An arginine on a loop, sharing a face with several strand leucines and a second arginine, marks the site considered here. The target is a bacterial toxin of the PemK/MazF family, from a type II toxin-antitoxin system, and the binder is a 94-residue miniprotein. Every structure and outcome here reflects how a predictive model sees the interface, and none comes from the bench.

Target sequence: MTPGDVVLISLPQLGGGPSKLRPALILATLPGPYQNLLICGISTQLHLIEANWDELIQTADPDFAPSGLRCDSVIRLSYLYAADQGELLGVIGAIDPVRLARLRQRLSDHFKS

Starting binder: GKKKVTIELPYDKDNLKKSARQALKQLRKFLKRIKKSRKSKNVKKYFDALKDLEKEFKDDDPDYEEVIYSVFFLARFIFNNVDDYEAQVIIVNN

In silico complex, binder last:
Amino acid sequence: MTPGDVVLISLPQLGGGPSKLRPALILATLPGPYQNLLICGISTQLHLIEANWDELIQTADPDFAPSGLRCDSVIRLSYLYAADQGELLGVIGAIDPVRLARLRQRLSDHFKS
Amino acid sequence: GKKKVTIELPYDKDNLKKSARQALKQLRKFLKRIKKSRKSKNVKKYFDALKDLEKEFKDDDPDYEEVIYSVFFLARFIFNNVDDYEAQVIIVNN
Repeated sequence: MTPGDVVLISLPQLGGGPSKLRPALILATLPGPYQNLLICGISTQLHLIEANWDELIQTADPDFAPSGLRCDSVIRLSYLYAADQGELLGVIGAIDPVRLARLRQRLSDHFKS
Repeated sequence: GKKKVTIELPYDKDNLKKSARQALKQLRKFLKRIKKSRKSKNVKKYFDALKDLEKEFKDDDPDYEEVIYSVFFLARFIFNNVDDYEAQVIIVNN
């Protein structure tokens, strides 16, 4: 499992509540002995998009079919989770490396500001 | 030879609860078939994921559309990990 992979995982909900099975994007590997992964959630609820922050992945995008997603979706950059690899059910696809790089740069710029 | 399987997940925009219920039933039926055949060493993991979706379906205010898509993702993942089936999952709109 590598950055850019789209995975299935049972994620805790933002604000609490029971975990839900949903797609997520691997943003980075984390240092340490457990090979944990920094991931963000992907949602079909398009109205949740945060302008100038989240990113839409749409059926017309070149990386939509390889991503394994089924419909227009929002990559939710604020829905961050540090996952153990054992929490992942597995990989369903991957996004384009250019999109991954853009998302990682966006997070990096935010932390610097 | 590989067995051909198509799982059709009904999607009725006007009755998402019924659609989600039927999607869960179809996936459970398939997992029972895999369990009988002993074709996957990960069967417990798949049933645990399905049980989580069934719990989500029974919540006070479930998002039935997200349940349907979660069943789709889980089914497609399972098919990619079972060699004895030439299988696909599709969403059938009404």

Each step edits the reference, meaning the best binder so far. The starting design has no reliably predicted placement on the target, so its residues have no assignable contacts.

The first step changes Glu66 to Lys and Tyr69 to Gln, both in the binder's third helix. The predicted verdict is detrimental. The variant also lacks a settled position, so neither the charge reversal nor the lost ring can be singled out.

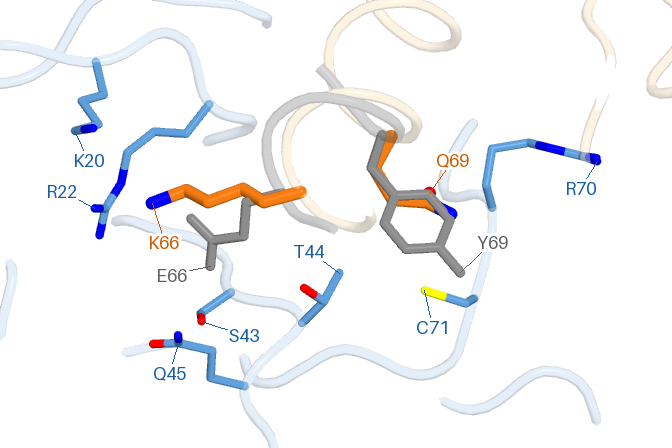
Glu66 to Lys and Tyr69 to Gln near the target's Arg22, Thr44 and Arg70, with old side chains gray, new ones orange and target residues blue. Throughout, dashed lines are the polar contacts of just the one model drawn; a bond that most other predictions lack is treated as absent in the text.

In the same helix come Phe73 to Glu and Leu74 to Asp, neither with known partners. Against the target, this variant is predicted to perform worse than the reference. Its placement stays uncertain, but two acids replacing hydrophobic side chains plausibly make this surface harder to bury.

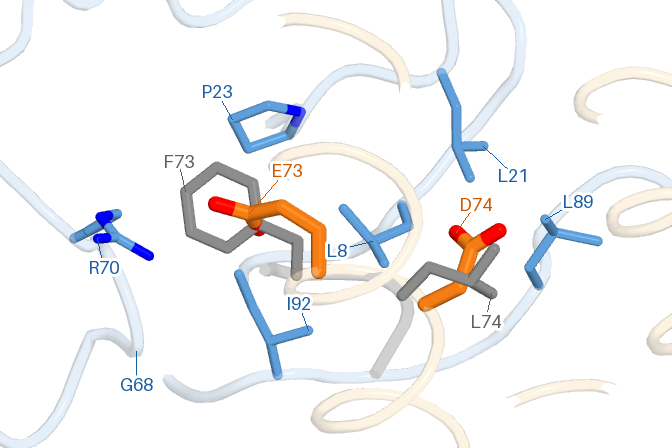
Phe73 to Glu and Leu74 to Asp, with the target's Leu8, Leu21, Pro23 and Ile92.

The next step pairs Glu56 to Lys, in the second helix, with Phe72 to Val, in the third. The modelled complex seems more loosely bound. There are no dependable contacts, before or after, to explain why.

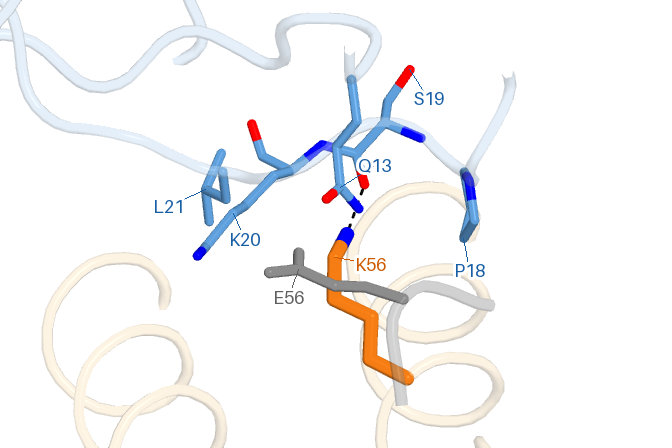
Glu56 to Lys, with the target's Pro18, Lys20 and Leu21.

Lys45 to Ile puts a branched hydrocarbon in the second helix. In this model, the edit appears to leave the binder worse at binding the target. The geometry remains unresolved, though the loss of a long side chain that donates hydrogen bonds may matter.

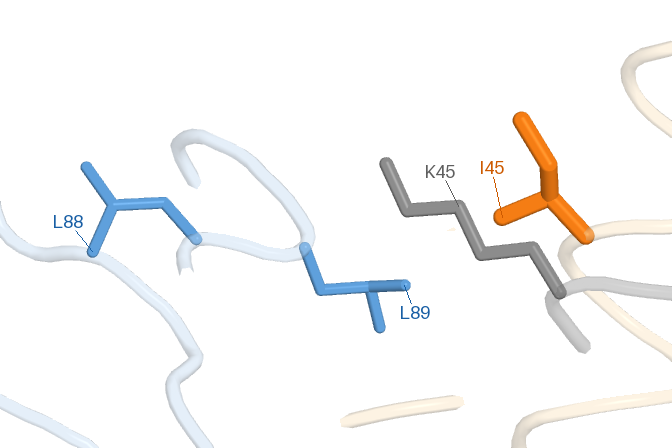
Lys45 to Ile, with the target's Leu88 and Leu89.

Leu53 to Phe enlarges a hydrophobic residue further along that helix. The computed verdict is unfavorable. The ring may fit poorly, but no trustworthy placement confirms this.

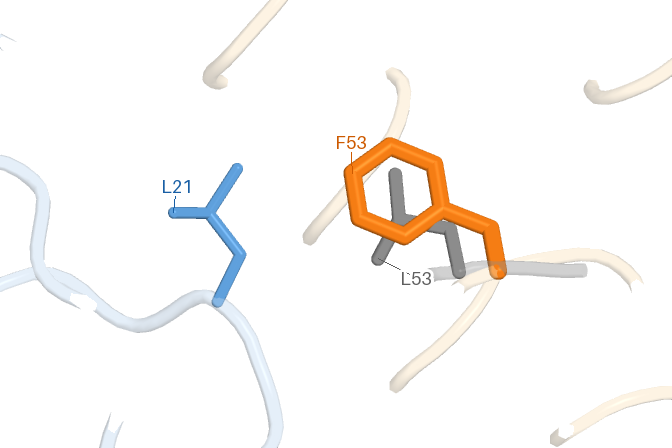
Leu53 to Phe, with the target's Leu21.

Phe72 to Gln trades a third-helix ring for an amide. The variant is predicted to perform on par with the reference, which stays. Since neither design docks convincingly, this says little about what the position prefers.

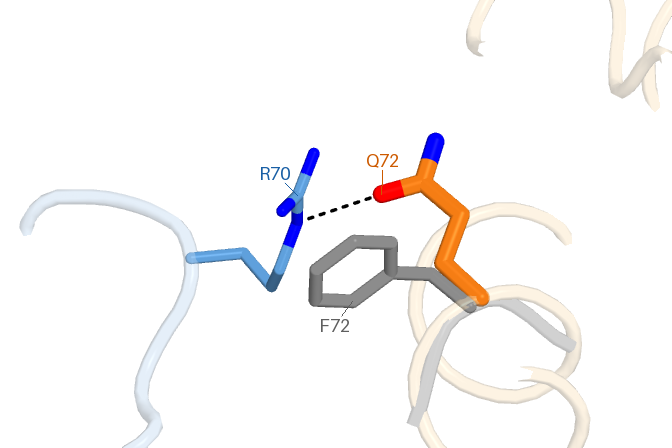
Phe72 to Gln, with the target's Arg70.

Lys45 to Leu and Arg76 to Phe replace a positive charge in each of these two helices. The predicted complex seems less tightly bound, and still has no clear arrangement. Both hydrophobic replacements for Lys45 have now fared poorly, although this one has a companion edit.

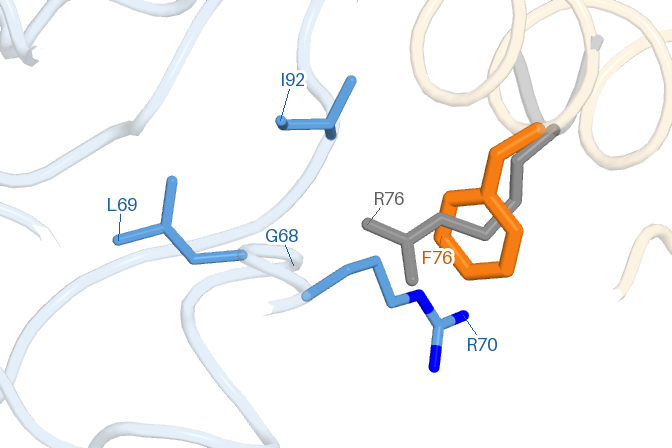
Arg76 to Phe, with the target's Gly68, Arg70 and Ile92.

Phe73 to Asn and Phe77 to His alter neighboring turns of the third helix. In this model, they appear to weaken binding. No contacts can be assigned, but added polarity on this face is again a possible cause.

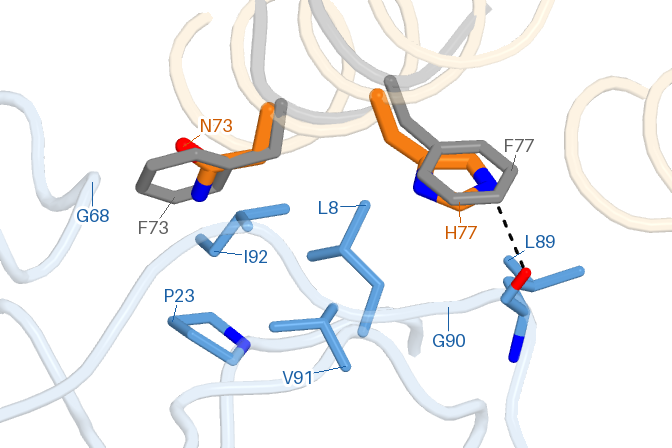
Phe73 to Asn and Phe77 to His, with the target's Leu8, Pro23, Leu89 and Ile92.

Phe77 to Leu changes one of those rings alone, still without known partners. The predicted verdict is beneficial, and the variant becomes the reference. The binder now takes a definite position, with Leu77 nestled against the target's Leu8, Leu89, Gly90 and Ile92. Leucine probably suits this patch because it is hydrophobic yet less bulky than phenylalanine.

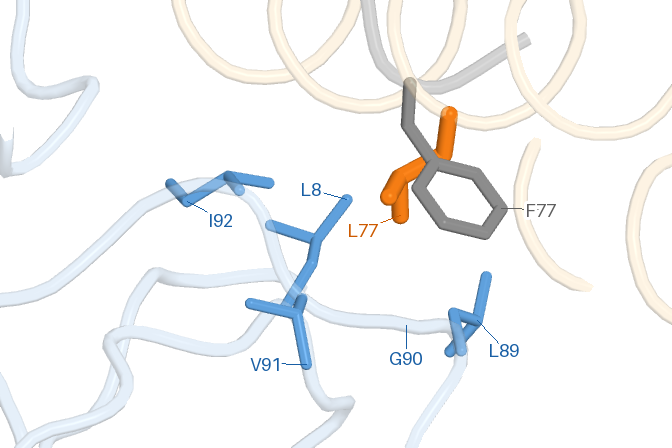
Phe77 to Leu, with the target's Leu8, Leu89, Gly90 and Ile92.

Next are Asp63 to Ser, in a loop, and Ile91 to Lys, in the second strand. The old residues only graze the target's Gln45 and Arg70, respectively. The variant is predicted to perform about as well as the reference and is not kept. Ser63 has no lasting contact, Lys91 brings a like charge near the target's Arg70, and the binder's Leu77 loses the target's Leu8. The contacts do not explain why this costs so little.

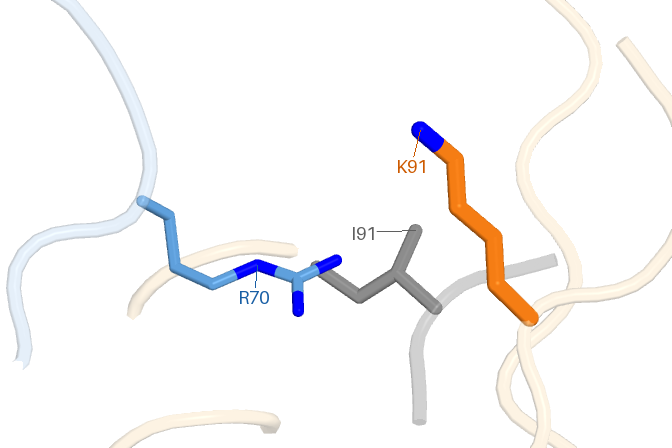
Ile91 to Lys, with the target's Arg70.

Arg76 to Lys alters a third-helix residue that brushes the target's Gly68 and Ile92. The modelled complex seems just as tightly bound, so the reference stands. Lys76 makes no persistent contact, suggesting that the arginine contributes little. Elsewhere, the binder's Lys45, Asp63 and Glu66 gain contacts with the target's Leu89, Gln45 and Arg22, without net benefit.

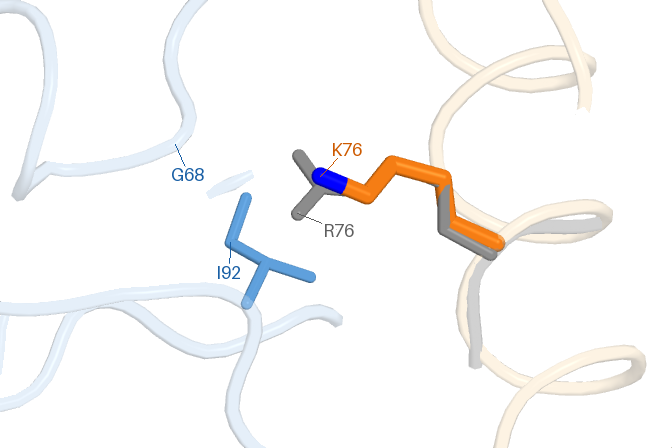
Arg76 to Lys, with the target's Gly68 and Ile92.

Phe73 to Gln and Leu77 to Tyr come together. Phe73 lies against the target's Leu8, Pro23, Leu69, Arg70 and Ile92, while Leu77 covers the adjoining patch. In this model, the pair appears to leave the binder worse at binding, and it is dropped. The defined placement disappears. Polarity at 73, bulk at 77, or both probably disrupt the hydrophobic packing, consistent with the earlier variants at these positions.

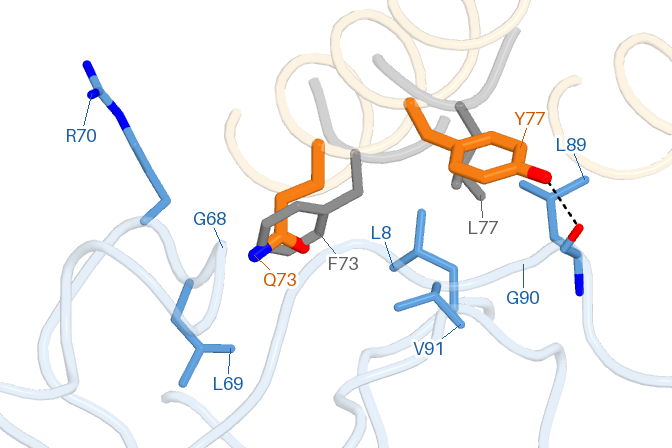
Phe73 to Gln and Leu77 to Tyr, with the target's Leu8, Leu69, Leu89 and Gly90.

Arg76 to Asn revisits the light contact with the target's Gly68 and Ile92. The computed verdict is inconsequential, and Arg76 stays. Asn76 does not hold on to the target, while the binder's Asp52 gains a hydrogen bond to the target's Ser10 and its Glu66 a salt bridge to the target's Arg22. Position 76 apparently needs neither length nor charge.

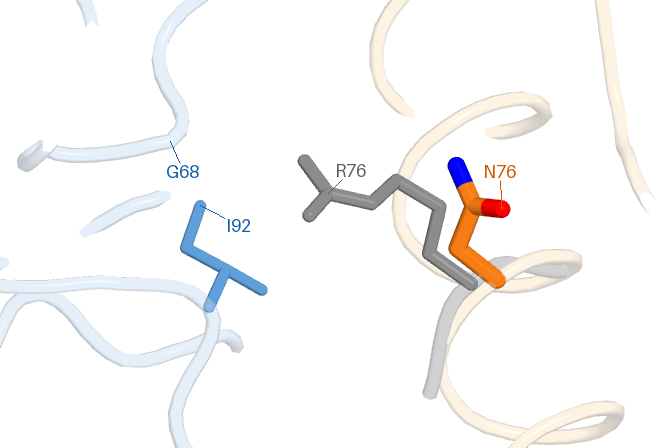
Arg76 to Asn, with the target's Gly68 and Ile92.

The following step makes two second-helix edits, Lys45 to Arg and Asp52 to Leu. Lys45 donates a hydrogen bond to the backbone of the target's Leu88, and Asp52 has no regular partner. The variant is predicted to perform far better than the reference and replaces it. Arg45 bonds to the backbone of both Gly86 and Leu88 on the target and rests on Leu89, while Leu52 skims the target's Ser10 and Ser19. The binder's Glu56 and Glu66 also engage the target's Arg22, and its Asp63 hydrogen-bonds to the target's Gln45.

Arginine's branched tip can span two backbone carbonyls, which Ile and Leu cannot bond to at all. Leu52 may also be easier to bury than an acid, so the gain belongs to the pair.

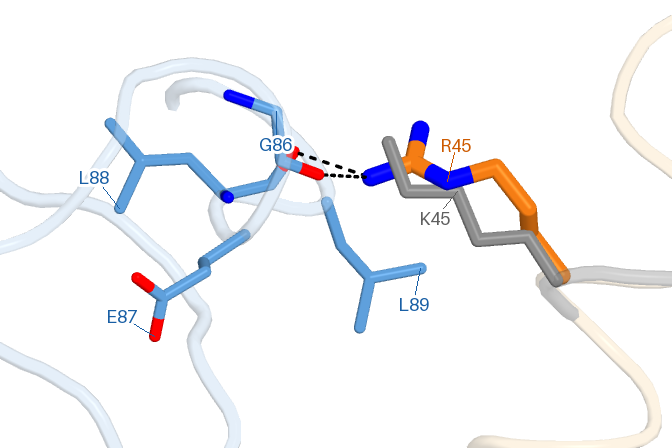
Lys45 to Arg, with the target's Gly86, Glu87, Leu88 and Leu89.

Tyr46 to Phe and Phe72 to Tyr remove a hydroxyl from the second helix and add one to the third. Tyr46 just reaches the target's Leu89, and Phe72 leans on its Arg70. The modelled complex seems more tightly bound, and both edits are carried forward. Phe46 now packs against the target's Leu89, while Tyr72 keeps the arginine contact. A less polar ring may settle better on leucine, but neither edit is tested alone.

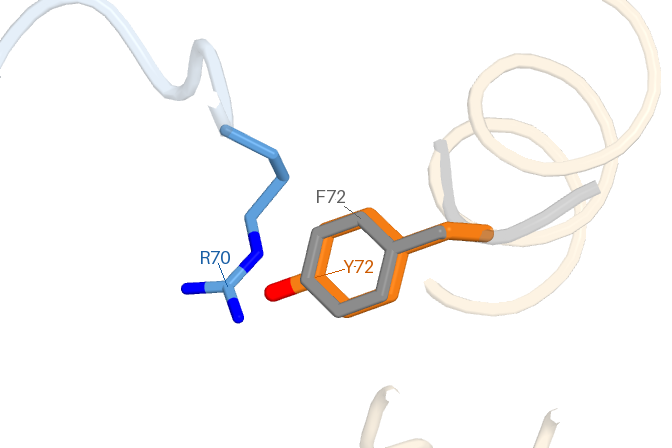
Phe72 to Tyr, with the target's Arg70.

Ser70 to Val changes a third-helix residue that hydrogen-bonds to the backbone of the target's Leu21. In this model, the binder appears no better or worse at binding, so Ser70 remains. Val70 packs against that leucine instead, and the binder's Ala49 loses touch with it. The new packing seems to offset what is lost.

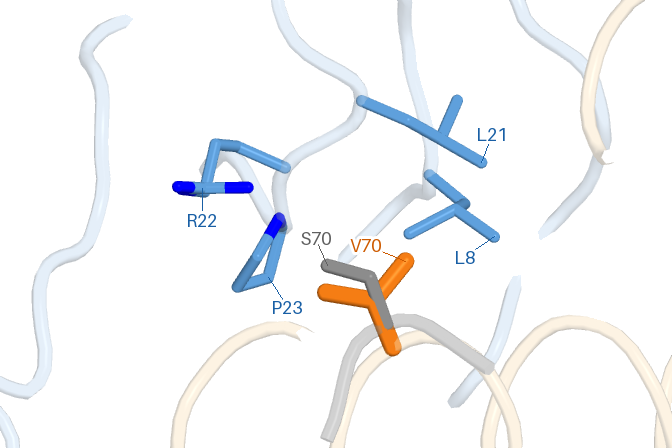
Ser70 to Val, with the target's Leu8, Leu21, Arg22 and Pro23.

Leu53 to Met accompanies Asp59 to Asn. Leu53 sits on the target's Leu21, and Asp59, in a loop, grazes its Pro18. The predicted verdict is strongly detrimental, and the reference is unchanged. Met53 keeps the leucine contact, but Asn59 has no stable partner. The binder's Ala49, Glu56 and Asp63 lose their links to the target's Leu89, Arg22 and Gln45, although its Glu66 gains a salt bridge to the target's Lys20. A change in packing or the loss of an acid may shift the interface, and the two cannot be separated.

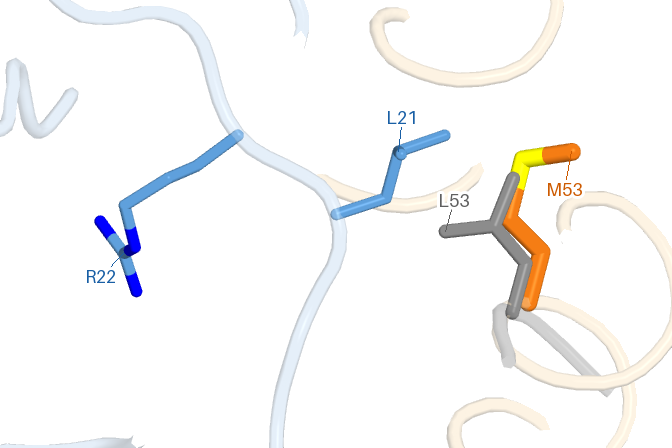
Leu53 to Met, with the target's Leu21 and Arg22.

The best design overall carries Lys45 to Arg, Tyr46 to Phe, Asp52 to Leu, Phe72 to Tyr and Phe77 to Leu. It is predicted to bind far better than the start, through a confidently modelled interface.

Final binder: GKKKVTIELPYDKDNLKKSARQALKQLRKFLKRIKKSRKSKNVKRFFDALKLLEKEFKDDDPDYEEVIYSVYFLARLIFNNVDDYEAQVIIVNN

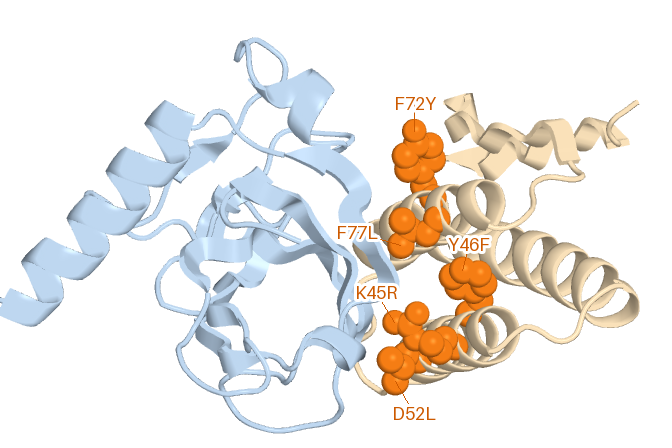
The final complex, with the target pale blue, the binder pale orange and side chains that differ from the start as orange spheres.

The predictions favor a hydrophobic center bordered by polar contacts. The binder's Phe73 and Leu77 cover the target's Leu8 and Ile92, and leucine at 77 is the one improvement traced to a single edit. The binder's Ala49, Leu53 and Leu74 surround the target's Leu21, its Phe46 meets the target's Leu89, and its Leu52 rests on the target's Ser10.

At the border, the model favors arginine at binder position 45, reaching the backbone of the target's Gly86 and Leu88. Acids at 56 and 66 complement the target's Lys20 and Arg22, with Glu66 and Asp63 also bonding to the target's Thr44 and Gln45. The binder's Tyr69, Tyr72 and Ile91 lie against the target's Arg70. Position 70 accepts Ser or Val, and position 76 accepts Arg, Lys or Asn.

The predictions argue against rings at 77, a purely hydrophobic side chain at 45, and replacing Leu53 with Phe. Polar residues at 73 or 74, lysine at 56 or 66, and Met53 with Asn59 also look unfavorable, though that evidence comes only from paired edits.